Q: How can a binder cover an exposed tryptophan and a hydrophobic strand while accommodating the arginines around them? That is the problem at this site on DNA-directed RNA polymerase subunit beta from Nocardia fluminea.

The target is: MTGRITMRAGLVGAVMMPIELAHRVRTTLDVRGVAPLPIIGHPRATMWTFLVRGDIVPVGDPAEVARLWAARVVVIRDGDIALPSPAPDPLMIRTWISPAISAFRPSGSVVLECARQCLAGQPRR

The starting nanobody is: QVKLQESGGGLVQPGGSLRLSCASSVPVSRFYNMGWYRQAPGKQRELVAGIDKKGSTVYADSVKGRFTISRDDAKNTVFLQMNSLTTEDTAVYYCNAILVEGGDIDEYWGQGTQVTVSS

Predicted complex (target, then binder):
Amino acid sequence: MTGRITMRAGLVGAVMMPIELAHRVRTTLDVRGVAPLPIIGHPRATMWTFLVRGDIVPVGDPAEVARLWAARVVVIRDGDIALPSPAPDPLMIRTWISPAISAFRPSGSVVLECARQCLAGQPRR
Amino acid sequence: QVKLQESGGGLVQPGGSLRLSCASSVPVSRFYNMGWYRQAPGKQRELVAGIDKKGSTVYADSVKGRFTISRDDAKNTVFLQMNSLTTEDTAVYYCNAILVEGGDIDEYWGQGTQVTVSS
């Protein structure tokens, strides 16, 4: 097992979502000038994780909770967040899609709201 | 090597009840989220019900008040009690689980169990 680097969530949190939704969120936030976006890819799980500021409050509206759940959006406010290792990872467990090259983290609430907006624009079938 | 095994599907008359089970090869208390999705012929898969690590639940509007999700940690199983079934509930029901440990995220699906509601 290659070396594993983790950080404890708190001031920094995570918003995880399937790659298809994550692409739409990244594109939308880029257009809005919210950059850089540190993003970790999980190729085996087909998920991306946005590293964010830990400012997400619990969602009070049950319908929005259900919508995020159905979209497989996962919000991490505490616990560990695994970062890609600098050592080679032939299993491709974690990789940088967009590296964290500075201390900047986008607002978690902004990323989550962008995800909600992207889902609301999807066809209802 | 997490594996999810659904059971409890079958044929039932309208107004009837079924209880679906999703047995896990690992303690269900480890999962961040577990839930049930369903897919009817020609339709997209949709969330039916979910239960998180703390026991909080969510339900699709179409099943609210009729279905109950529950978790039994001792049996490593999540249940879906389905009451007052209608023909619109006919679908393949899938168990889903999301595991978030050590900062990794993994998603698991069962093979599905058929529920058919017809007179």
């Amino acid at each position: 097992m290659t070396g594993r680097i983790t950080m404890r969530a708190g001031l920094v949190g995570a918003v995880m979502m399937p790659i298809e939704l994550a692409h739409r969120v990244r594109t939308t936030l880029d257009v809005r000038g919210v950059a850089p976006l540190p993003i970790i890819g999980h190729p085996r799980a087909t998920m991306w994780t946005f590293l964010v500021r830990g400012d997400i409050v619990p969602v009070g509206d049950p319908a929005e909770v259900a919508r995020l759940w159905a979209a497989r959006v996962v919000v991490i406010r505490d616990g560990d967040i695994a970062l890609p290792s600098p050592a080679p990872d032939p299993l491709m467990i974690r990789t940088w899609i967009s590296p964290a090259i500075s201390a900047f983290r986008p607002s978690g609430s902004v990323v989550l709201e962008c995800a909600r907006q992207c889902l609301a624009g999807q066809p209802r079938r | 090597q997490v594996k999810l095994q659904e059971s409890g599907g079958g044929l039932v008359q309208p107004g009837g009840s079924l209880r679906l089970s999703c047995a896990s090869s690992v303690p269900v208390s480890r999962f961040y989220n577990m839930g049930w999705y369903r897919q009817a012929p020609g339709k997209q898969r949709e969330l039916v019900a979910g239960i998180d690590k703390k026991g909080s639940t969510v339900y699709a509007d179409s099943v609210k008040g009729r279905f109950t999700i529950s978790r039994d940690d001792a049996k490593n199983t999540v249940f879906l009690q389905m009451n007052s079934l209608t023909t619109e509930d006919t679908a393949v029901y899938y168990c889903n689980a999301i595991l978030v440990e050590g900062g990794d995220i993994d998603e698991y699906w069962g093979q599905g169990t058929q529920v058919t509601v017809s007179s």

A: Every structure and effect here is predicted, and none comes from measurement. Numbering is sequential along each chain, not by an antibody scheme. Initially, binder N33, L47, D52 and V58 surround target W69, binder Y32 and I98 lie against target V74, and the CDR3 loop reaches target R4, R72 and R94.

Q: What affinity change is expected from N33Y?

A: A large decrease. In CDR1, N33 rests against target W69. With tyrosine, no reliable complex emerges, so contacts cannot explain the loss. The starting design remains the running best.

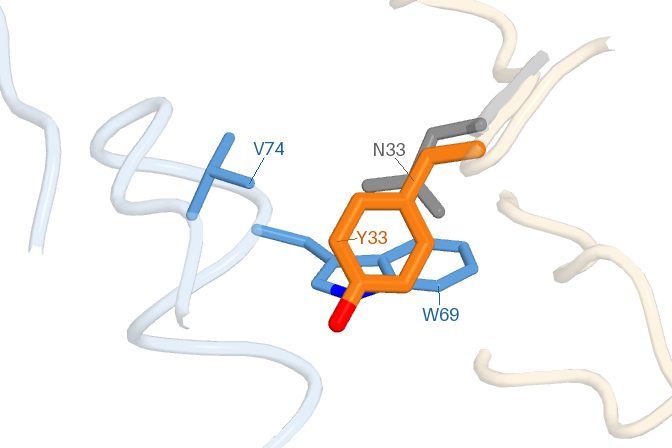
N33Y beside target W69 and V74, with the old side chain gray, the new one orange and target residues blue. These views use one predicted model apiece and draw its polar contacts as dashes; the description keeps to bonds found in a majority of the models.

Q: Does binding get worse or better with S56K, G102R and E107D?

A: Better, the predictions say. In CDR2, K56 grazes target W69, where serine had no steady contact. In CDR3, R102 keeps the backbone hydrogen bond to target R4 and adds packing despite their like charges. The shorter D107 loses packing against target R72 but retains the salt bridge. No single change can take the credit, and all three enter the running best.

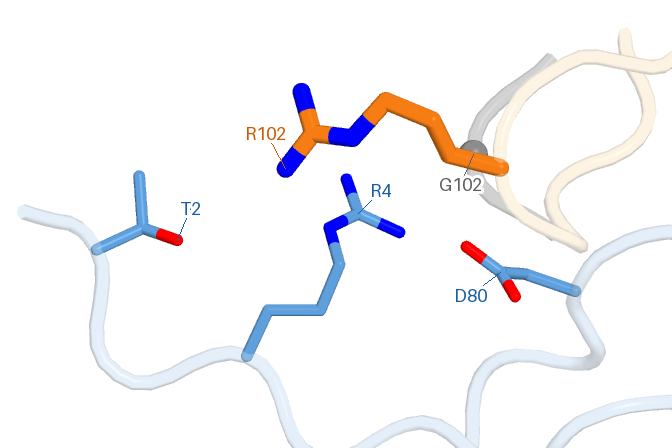
G102R with target T2, R4 and D80.

Q: Would D107A make the binder better?

A: Probably not; it is predicted to be far worse. Alanine loses the salt bridge to target R72 and only brushes target A45. Binder I98 also loses its packing, and binder Y32 its hydrogen bond, suggesting that the charge pair steadies nearby contacts.

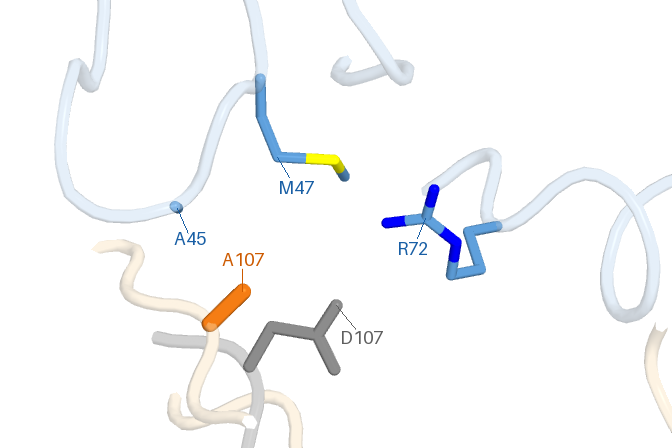
D107A with target A45, M47 and R72.

Q: Is D104E with D107L favourable or unfavourable for binding?

A: Unfavourable, as modelled. E104 preserves the salt bridges to target R4 and R94. L107 lies against target R72 but cannot pair with its charge. That loss plausibly contributes, as with alanine, though the two changes are not separated.

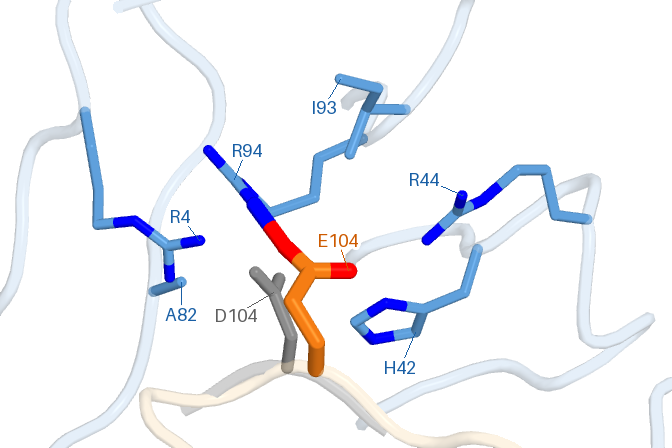
D104E with target R4, H42 and R94.

Q: Do N33W, V58M and I105F make a better binder?

A: No, a far worse one is predicted. W33 and M58 still touch target W69, and M58 adds target V65. F105 trades target M16 and H42 for A45 and R72. Binder Y37 loses its hydrogen bond to the backbone of target W69, so the combined bulk may disturb the fit.

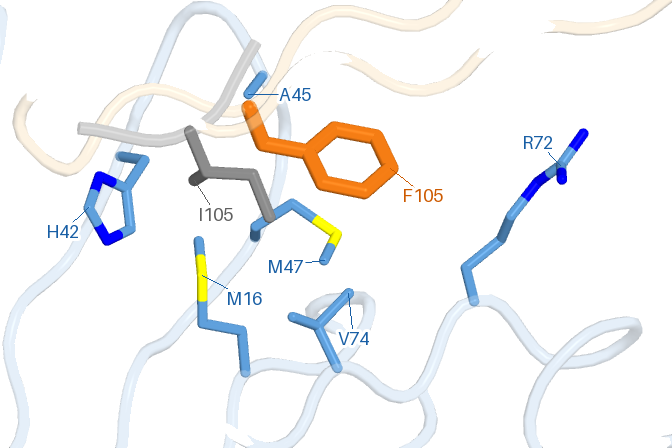
I105F with target M16, H42, A45, M47, R72 and V74.

Q: Should G103S be avoided?

A: Yes, predicted binding drops. This CDR3 glycine makes a backbone-to-backbone hydrogen bond with target D80. Serine instead touches target I81 and bonds to the backbone of target A82, while binder Y37, I98 and I105 each lose a contact. Glycine may allow a loop shape that better suits the wider interface.

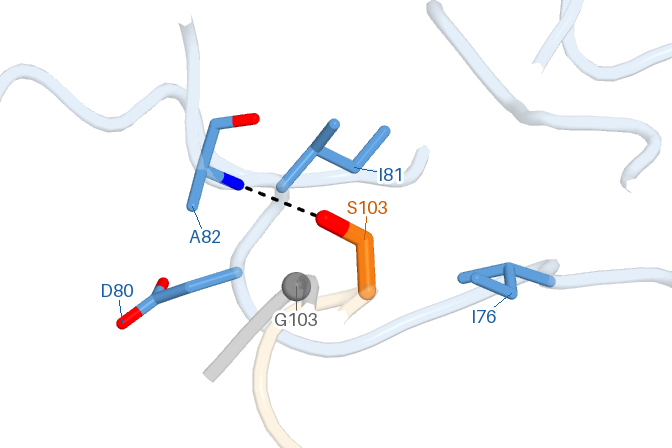
G103S with target D80, I81 and A82.

Q: What should happen to affinity with Y32T, I98L and G103T?

A: A decrease is expected. T32 loses tyrosine's packing against target V74 and its hydrogen bond to the backbone of target V75. L98 scarcely reaches target V74, and T103 shifts to target I81 and A82 as serine did. Poorer coverage of the hydrophobic strand is one possible cause.

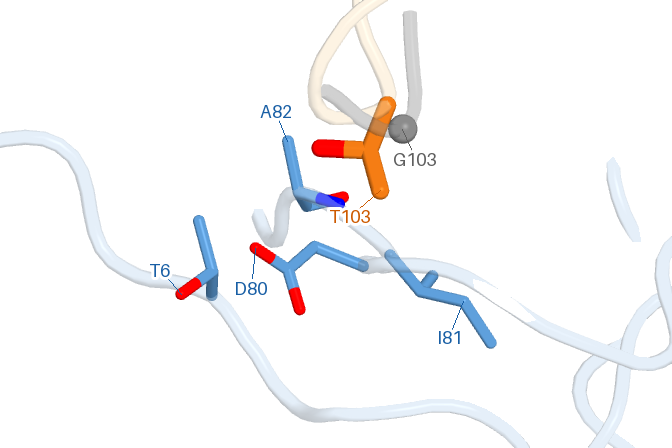
G103T with target D80, I81 and A82.

Q: Is binding worse or better with I105P?

A: Better, according to the prediction. Proline keeps isoleucine's contacts with target M16, H42 and M47 but gives up V74, while binder V100 gains target M16. The ring restricts the backbone and may hold CDR3 in a suitable shape. P105 joins the running best.

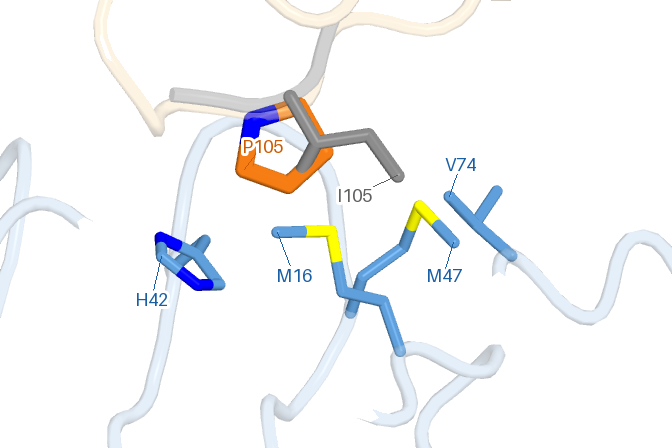
I105P with target M16, H42, M47 and V74.

Q: Would Y32W, I98V and D104E improve on that design?

A: Probably not; modelled binding is worse. W32 covers target V74 and I76 but loses the hydrogen bond to target V75. The smaller V98 leaves target R72 and only skims V74. E104 gains target H42 and keeps the salt bridge to target R94, but loses the one to R4. Any of these could contribute.

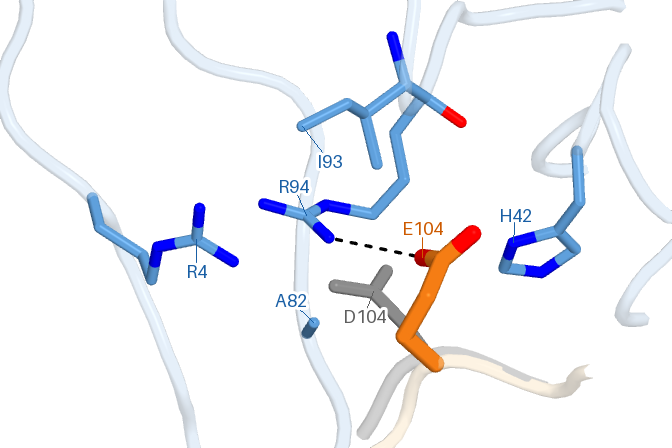
D104E with target R4, H42 and R94.

Q: Is R102T favourable or unfavourable?

A: It is computed to be unfavourable. Threonine keeps the backbone hydrogen bond to target R4 but loses the packing against it. Arginines can stack together, and here their contact seems to outweigh the repulsion.

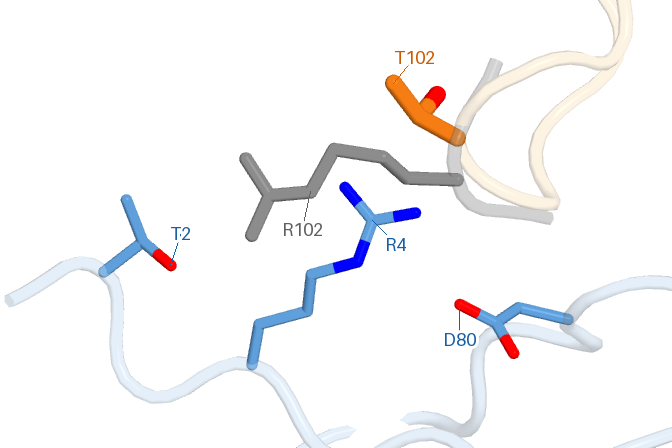
R102T with target T2, R4 and D80.

Q: Does D104S make this a better binder?

A: No, it is predicted to make a worse one. Aspartate forms salt bridges with target R4 and R94, whereas serine offers only a hydrogen bond to R94. A negative charge appears to suit the space between these arginines.

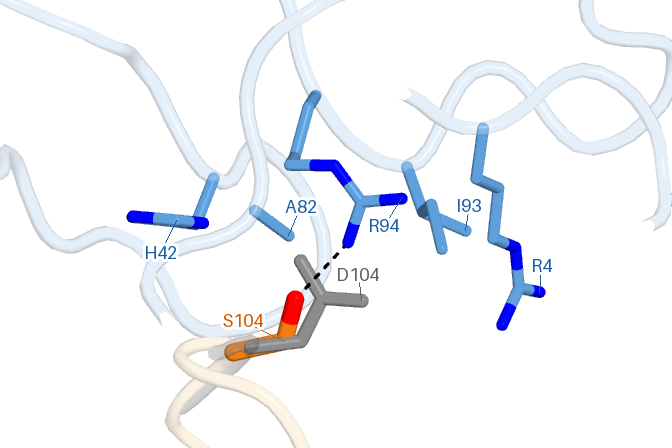
D104S with target R4, H42 and R94.

Q: Should D52N with I98N be avoided?

A: Yes, predicted binding falls sharply. In the running best, D52 touches target W69, and I98 lies against target R72 and V74. A polar asparagine may suit that second spot poorly, but this design cannot be placed reliably on the target, so the cause stays uncertain.

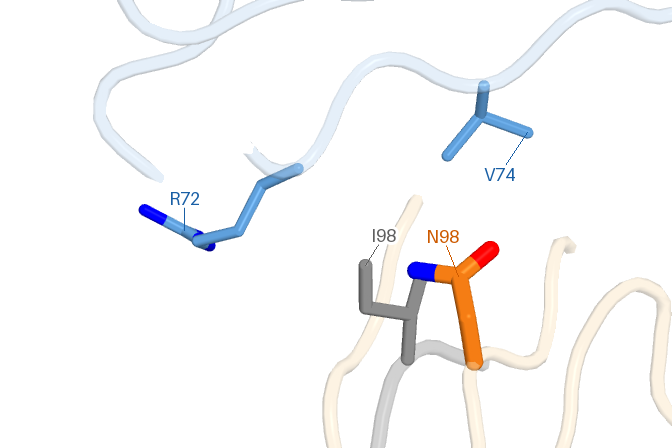
I98N with target R72 and V74.

Q: What is the expected effect on affinity of Y32H, R102G and P105V?

A: A decrease. H32 keeps target V74 but loses the hydrogen bond to target V75. G102 retains only its backbone bond to target R4. V105 touches the same target residues as proline, so any cost there may lie in loop flexibility.

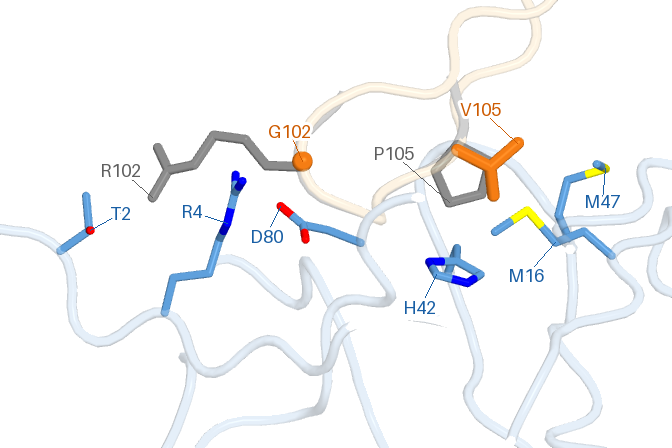
P105V and R102G with target R4, M16, H42 and M47.

Q: Does binding get worse or better with Y32F and N33R?

A: Better, as modelled. F32 gives up the hydrogen bond to target V75 but covers target I76 as well as V74. R33 stays against target W69 and adds a hydrogen bond to the backbone of target V73. Arginine's length and its attraction to aromatic rings may help, though neither change is tested alone. Binder Y37 and V58 also gain target A70 and A66, respectively. Both changes enter the running best.

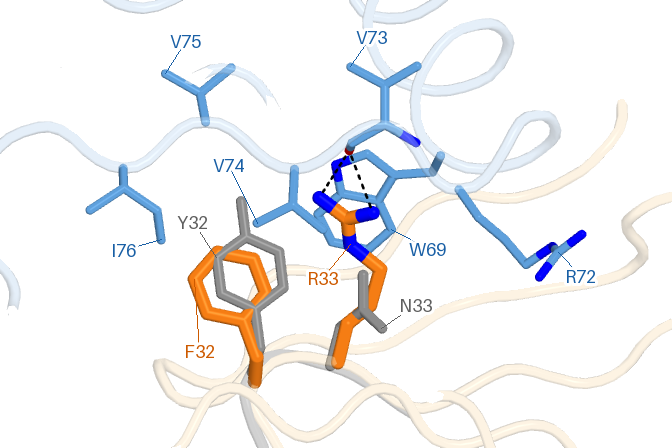
Y32F and N33R with target W69, V73, V74, V75 and I76.

Q: Would R102L and G103L make the binder better?

A: Probably not; the prediction is far worse. L102 leaves target R4 for A82 and R94. Glycine 103 lightly touched target M16 and D80 through A82, while L103 grazes target I93 and R94. Binder D104 loses its salt bridge to target R4, suggesting a displaced loop tip.

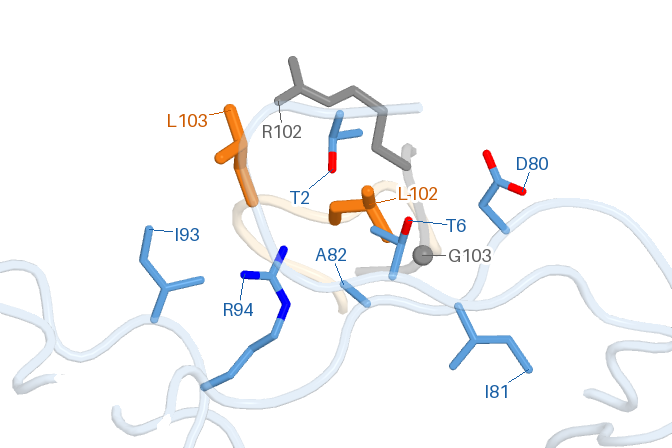
R102L and G103L with target D80, A82, I93 and R94.

Q: Which design is best overall?

A: The one carrying Y32F, N33R, S56K, G102R, I105P and E107D, predicted to bind far better than the start.

Its sequence is: QVKLQESGGGLVQPGGSLRLSCASSVPVSRFFRMGWYRQAPGKQRELVAGIDKKGKTVYADSVKGRFTISRDDAKNTVFLQMNSLTTEDTAVYYCNAILVERGDPDDYWGQGTQVTVSS

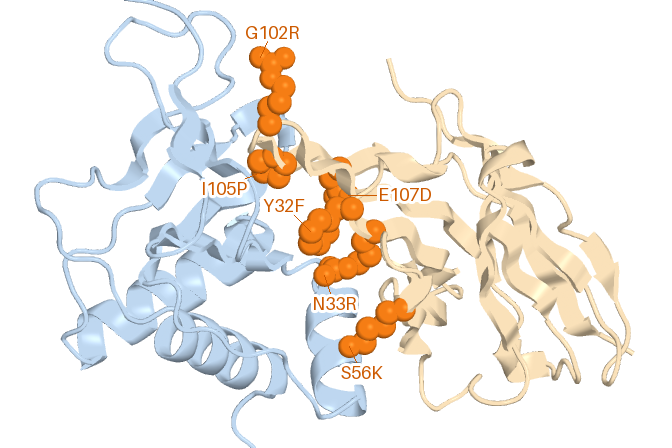
The whole final complex, with the target pale blue, the binder pale orange and side chains that differ from the start as orange spheres.

Q: What does this target want from a binder?

A: The predictions favour aspartates at binder positions 104 and 107, the first between target R4 and R94, the second paired with target R72. Also in CDR3, they favour arginine at 102 for packing, glycine at 103 and proline at 105.

Over the hydrophobic surface, they favour binder F32 and R33 as a pair, with I98 retained against target V74. Binder Y37, L47, D52, K56 and V58 complete the contacts around target W69, though their individual contributions are untested.

They argue against removing either CDR3 aspartate's charge, adding a side chain at 103 or placing a large aromatic at 33. Every design replacing I98 also fares worse, although always alongside other changes.